# Designing a minibinder against DNA polymerase III subunit chi

The target is DNA polymerase III subunit chi from Aeromonadaceae.

Target sequence: MNTGCFHLLPNDDAGLLEQWVCRLATDCYRQGLGVFIYTPDQAQAEAIDERLWQQEADSFVAHNLQGEGPRQGAPVVIGWQPPQGGRAVLINLAPEAPAFARRFGQLHDFVPASDAGKQQARERFKAYRQAGFELTTAPVPLHTQDA

Starting binder sequence: MKLYVLPGREGDRPKLQIVDEDGEPIVVLFLEEDEDDDDEYIRVEANPSEKAAELKREIVDEFEERNPKSYNEKSFDFKELGRDLRRKLRRLNR

Computed backbone of the complex, before any changes:
């Protein structure tokens, strides 16, 4: 029903996190899935929006910042407020599990490398399980994944 | 009234769509390669409306300003064009 993956970060480099977020969103987009990327604040939403524009020349992921696009939004939307409409995938960067997470069939979340970040991720993991998600974990590699 | 730029693809061909608030394409830009000399150019398709024709002219004028001044091995940066169009439309959507 509802499934999710916690991606285990090897370090707390913001660049690695944002790179992996964009890779996940791109992969989902190529599968025909709508994605909402939820950020803790406007600054991070803008950083991810810019990175999606700047990533590899062939990507061309259709995306927009929440509130800055057509009424239905692009297939990928980045925002710091609760989403409207229905997308299949949530990528969460907020420190607390979003109350709206259950609306999404597929969830991606992250476990930071710091002890404080790990504790926050444990709280989110617990909240998602209580909301009915089946959860897995996967490591984030330091190497670029090639096909 | 308000217009937005969405990057995308049609098959292997990169495109930039300018859409209205309902997501309806008004103008679409495709990145093409000249068969003879590898030069890149933009093909612009517009729907039949006067609004789309106006926008097409503006895009072509901006493209002509940009085209003669490439300093890199790629004489034309389609993603940067898209970013500039988005920036311009953000000002107009004000």
């Amino acid at each position: 029903m509802n499934t999710g993956c916690f991606h285990l970060l090897p370090n707390d480099d913001a660049g690695l996190l944002e790179q992996w977020v964009c890779r996940l969103a791109t992969d989902c987009y190529r599968q025909g899935l709508g994605v909402f990327i939820y950020t803790p604040d406007q600054a991070q939403a803008e950083a991810i929006d810019e990175r999606l524009w700047q990533q590899e020349a062939d990507s061309f992921v259709a995306h927009n910042l929440q509130g800055e696009g057509p009424r239905q939004g692009a297939p990928v939307v980045i925002g710091w407020q609760p989403p409207q409409g229905g997308r299949a995938v949530l990528i969460n960067l907020a420190p607390e599990a979003p109350a709206f997470a259950r609306r999404f069939g597929q969830l991606h979340d992250f476990v930071p490398a710091s002890d404080a970040g790990k504790q926050q991720a444990r709280e989110r993991f617990k909240a998602y399980r209580q909301a009915g998600f089946e959860l897995t974990t996967a490591p984030v590699p330091l190497h670029t994944q090639d096909a | 009234m308000k217009l937005y730029v969405l990057p995308g693809r049609e098959g292997d061909r990169p495109k930039l769509q300018i859409v209205d608030e309902d997501g309806e394409p008004i103008v679409v830009l495709f990145l093409e390669e000249d068969e003879d000399d590898d030069d890149e150019y933009i093909r612009v398709e517009a729907n039949p409306s006067e609004k789309a024709a106006e926008l097409k002219r503006e895009i072509v004028d901006e493209f002509e300003e940009r085209n003669p001044k490439s300093y890199n091995e790629k004489s034309f940066d389609f993603k940067e064009l898209g970013r500039d169009l988005r920036r311009k439309l953000r000002r107009l959507n004000r």

Every structure here, and every gain, loss or lack of change, is computed rather than measured.

## The second helix and the first strand

The first variant makes the substitution R86→Y in the binder's second helix, and it is expected to be a stronger binder. The arginine forms a salt bridge with target D49 and rests against target W53. The tyrosine lies against both and hydrogen-bonds to D49, so it plausibly suits a spot where an acid adjoins an aromatic ring. Nearby, binder R87 gains a salt bridge to target E50, and binder R90 switches from target D49 to E46. This becomes the best design so far.

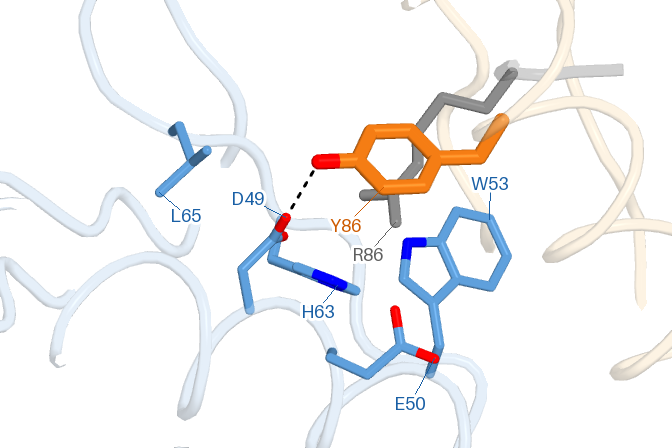
R86→Y beside target D49, E50 and W53, with the old side chain in gray, the new one in orange and target residues in blue. Here and below, any dashes link polar atoms that lie close in one sampled model; the description keeps to bonds found in a majority of the models.

Y4→F, in the binder's first strand, scores level with the best design so far. Either ring lies along target E68, G69 and P70, which suggests that the hydroxyl adds little. The substitution is not carried forward.

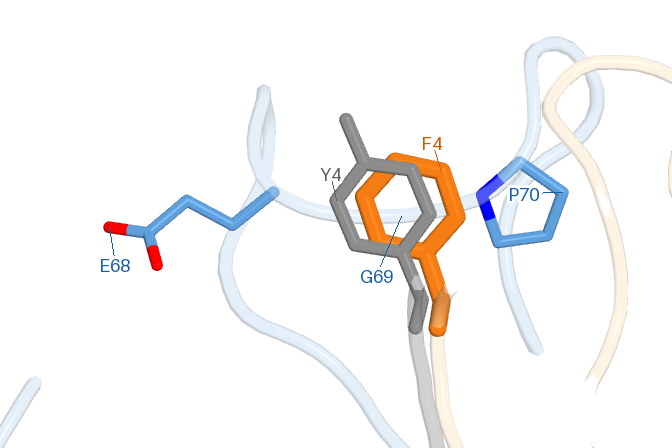
Y4→F beside target E68, G69 and P70.

Next, R9→Y in the first strand joins R83→K and Y86→W in the second helix. The set is predicted to be tolerated, with no real gain, and is not kept. Binder Y9 retains the hydrogen bond to the target's D58 backbone and also engages F60. Binder K83 loses the salt bridge to target E50 but stays against W53 and Q54, while binder W86 gives up the hydrogen bond to target D49 and leans on E50 and W53. Gains and losses may cancel, or each may be small.

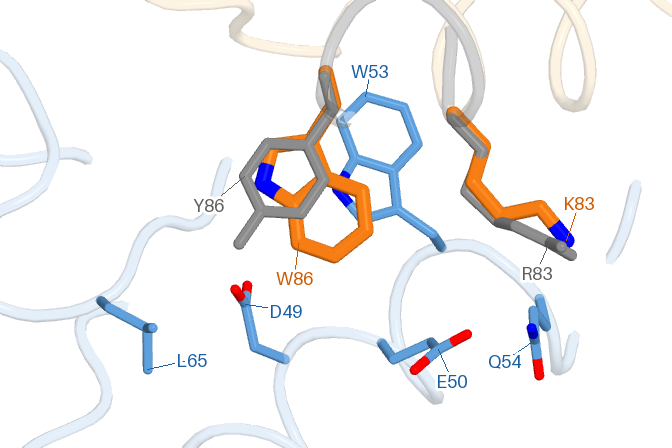
Y86→W and R83→K near target D49, E50, W53 and Q54.

Combining L6→Y in the first strand, D22→N in a loop, and Y86→N and R87→M in the second helix gives a variant that scores far below the best design so far. Binder position 6 shifts from target P70 to A62 and A74. Binder N22 makes only a hydrogen bond to target R71, where there was a salt bridge, and binder M87 cannot pair with the charge of target E50. Binder N86 still meets target W53 but loses D49. Removing the tyrosine at 86 is a reasonable suspect, though no substitution is isolated here.

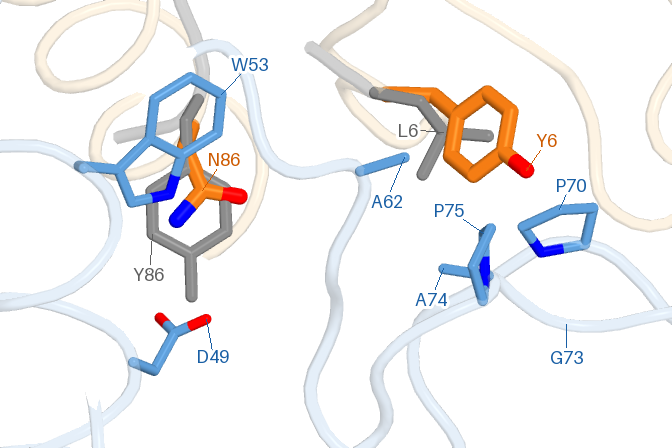
L6→Y and Y86→N with target D49, W53, A62, P70 and A74.

## Around the target's W53 and F60

With L16→R in the second strand, E21→D and D22→A in the following loop, and K79→Y in the second helix, the design is expected to be a much weaker binder. Binder K79 normally hydrogen-bonds to target S59 and to the backbone of L52, Q55 and E56, while lying against W53, A57 and F60. Lysine suits such a site because its flexible chain can place a charged tip among backbone carbonyls. Tyrosine keeps only the F60 contact.

Binder A22 also loses target R71, although binder D21 preserves its own bonds to that residue, and binder R16 brings a charge against target W53 and F60. The lost lysine network is a likely cause, but these changes may share the blame.

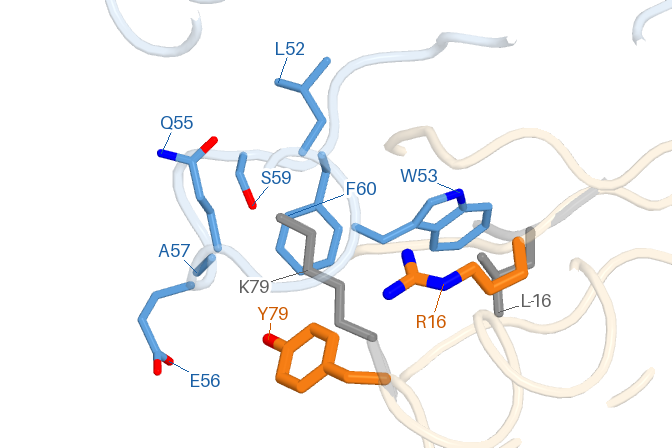
K79→Y and L16→R among target L52, W53, Q55, E56, S59 and F60.

Another variant puts P7→N in the first strand and F78→L, K79→T and Y86→F in the second helix. It comes out far behind in the prediction. The binder cannot be placed reliably on the target, so there are no new contacts to read. Beforehand, binder P7 nestles among target W53, F60, V61 and A62, and binder F78 touches target F60. Threonine is probably too short to replace the lysine, and phenylalanine lacks the hydroxyl that bonds to target D49, so several supports may go at once.

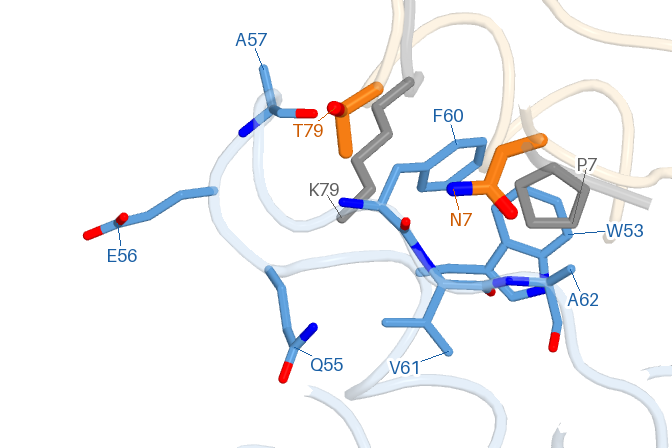
K79→T and P7→N with target W53, Q55, E56, F60 and A62.

## The helix face opposite target E50

On its own, R87→L in the second helix is predicted to be tolerated, leaving the best design so far unchanged. The salt bridge to target E50 disappears, and the leucine finds no lasting partner. That bridge seems dispensable, perhaps because binder R83 also pairs with E50 and now settles against it.

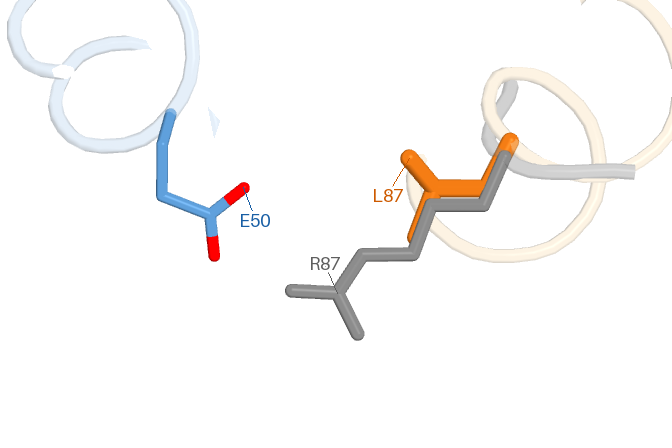
R87→L opposite target E50.

One helical turn away, R83→G is predicted to be damaging. The arginine pairs with target E50 and lies across W53 and Q54, whereas glycine only grazes W53. The earlier variant with lysine here lost the salt bridge without falling behind, so a long side chain covering W53 and Q54 may matter more than the pairing. Glycine also tends to destabilize helices.

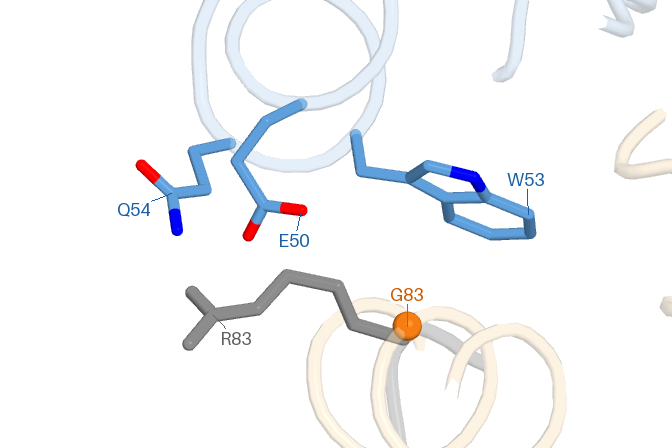
R83→G beside target E50, W53 and Q54.

## The rim of target F60

K15→F, in the binder's second strand, makes no clear difference to the prediction and is not kept. Both side chains only brush target F60, so the new ring has little to work with. Elsewhere, binder R9 gains contact with target F60 and binder L6 leaves target P70.

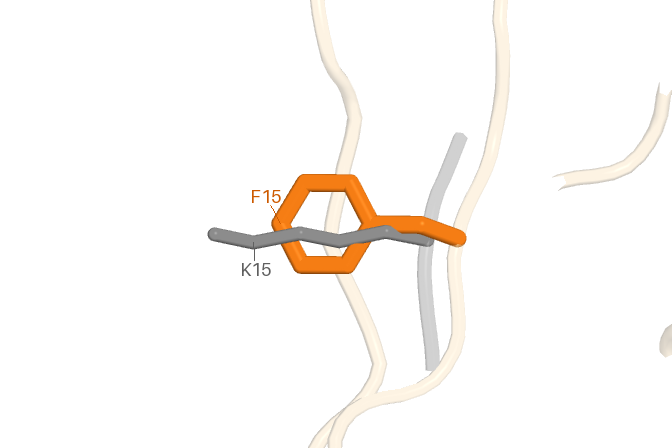
K15→F, with no target residue near enough to be drawn.

F78→Y, in the second helix, scores below the best design so far. Both rings sit against target F60, and the contacts do not explain the drop. One possibility is that the added hydroxyl is poorly accommodated in nonpolar surroundings.

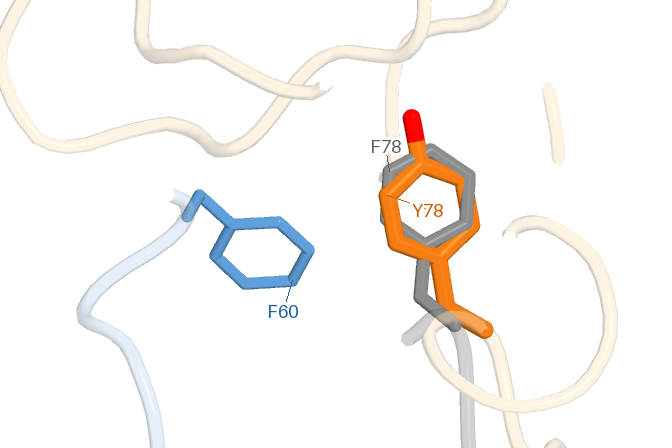
F78→Y next to target F60.

G8→V and R9→Y in the first strand, P14→N in the second and Y71→K in a binder loop are together predicted to be advantageous. Binder Y9 leaves the arginine's partner, target D58, to make a backbone hydrogen bond with target Y29 and lie against Y29, R30 and F60. Binder N14 takes over the bond to the D58 backbone, which proline cannot donate, while staying against F60. Binder P7 gains backbone hydrogen bonds with target V61 and A62, and binder L16 reaches target F60.

Binder V8 only skims the target, and position 71 has no lasting contact before or after. Since R9→Y appeared earlier in a variant with no net gain, its value may depend on its neighbors. The whole set is carried forward as the best design so far.

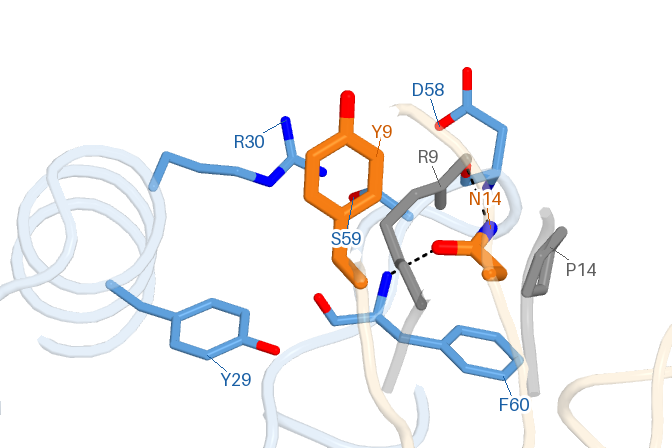
R9→Y and P14→N near target Y29, R30, D58 and F60.

## The strands and the target's E68–P70 loop

The next variant has Y4→F, V8→G and Y9→I in the first strand and D38→G in the fourth, and it is predicted to be severely damaging. Binder F4 keeps the tyrosine's contacts, but binder I9 hardly reaches target Y29 and F60 and loses both the hydrogen bond and the R30 contact. Binder E21 also loses its salt bridge to target R71. Positions 8 and 38 have little or no contact with the target, though glycines there could loosen the strands. Either that or the missing ring at 9 could account for the fall.

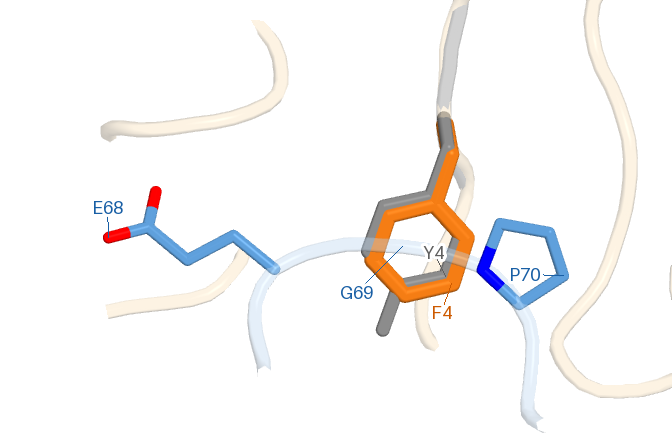
Y4→F alongside target E68, G69 and P70.

Y4→F and K15→F in the strands, together with L81→F in the second helix, come out ahead in the prediction, and all are kept in the best design so far. The contacts offer no explanation: binder F4 still lies along target E68, G69 and P70, binder F15 remains at the fringe of target F60, and position 81 makes no lasting contact with the target. The first two substitutions were neutral alone in an earlier background. F81 might improve the binder's internal packing, but it is never tested separately.

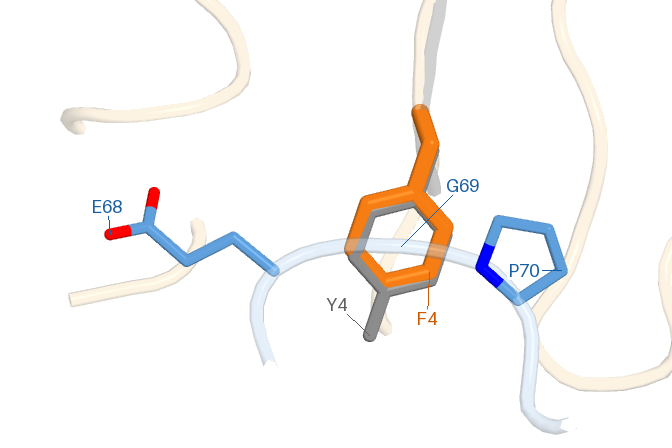
Y4→F against the target's E68, G69 and P70.

## Where strands and helix meet over target W53

V5→I and L16→P in the strands, with K79→R and Y86→R in the second helix, yield what is expected to be a far weaker binder. No dependable arrangement of the complex emerges, so only the old contacts can guide us. All the replaced residues touch target W53. Proline may disrupt the second strand, arginine may not fit the lysine's niche in the target backbone, and Y86→R reverses an earlier gain.

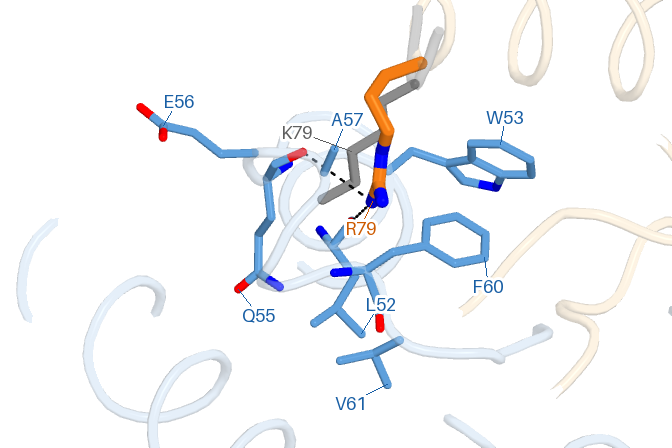
K79→R with target L52, W53, Q55, E56 and F60.

A variant with L16→I in the second strand and F78→H and R83→Q in the second helix scores below the best design so far. Binder I16 keeps target F60 but loses W53, and binder H78 offers F60 a more polar ring. Binder Q83 trades the salt bridge with target E50 for a hydrogen bond, holding on to W53 but not Q54. Poorer coverage around the target's aromatic residues is a plausible cause, though the effects cannot be separated.

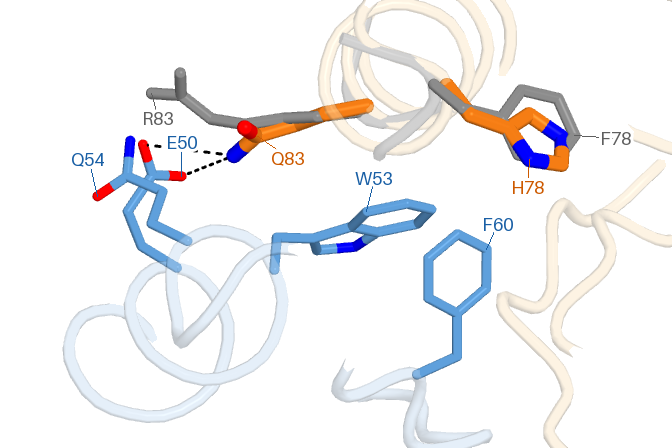
R83→Q and F78→H beside target E50, W53, Q54 and F60.

## The whole interface

The best design overall carries Y4→F, G8→V, R9→Y, P14→N, K15→F, Y71→K, L81→F and R86→Y. It scores far above the starting design, and its interface is predicted with confidence.

Final binder sequence: MKLFVLPVYEGDRNFLQIVDEDGEPIVVLFLEEDEDDDDEYIRVEANPSEKAAELKREIVDEFEERNPKSKNEKSFDFKEFGRDLYRKLRRLNR

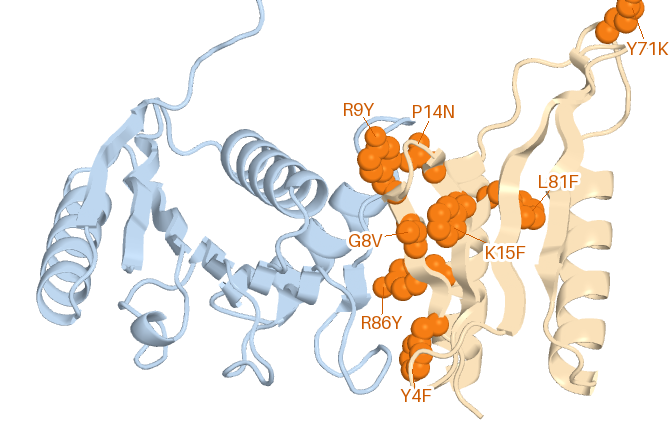
The final complex, with the target in pale blue, the binder in pale orange and the side chains that differ from the start as orange spheres.

The predictions favor a binder that surrounds target W53 and F60 with nonpolar side chains, here binder V5, P7, L16 and F78, and adds hydrogen bonds to the nearby target backbone. Binder K79 does both jobs, and every variant that replaces it falls far behind, although always alongside other substitutions. Tyrosine is favored over arginine at binder position 86, between target D49 and W53. Binder Y9 and N14, favored as part of a group, engage target Y29 and D58.

Toward the edges, the predictions favor a long side chain such as arginine at binder position 83. They accept either tyrosine or phenylalanine at 4 and can spare the salt bridge at 87. The best design also keeps binder E21 and D22 facing target R71, and binder R90 facing target E46 and E68, though none is tested alone. The clearest things to avoid are glycine at 83 and tyrosine at 78. With less certainty, the predictions also argue against replacing K79, shrinking the residue at 9 or 86, and introducing glycine or proline into the strands.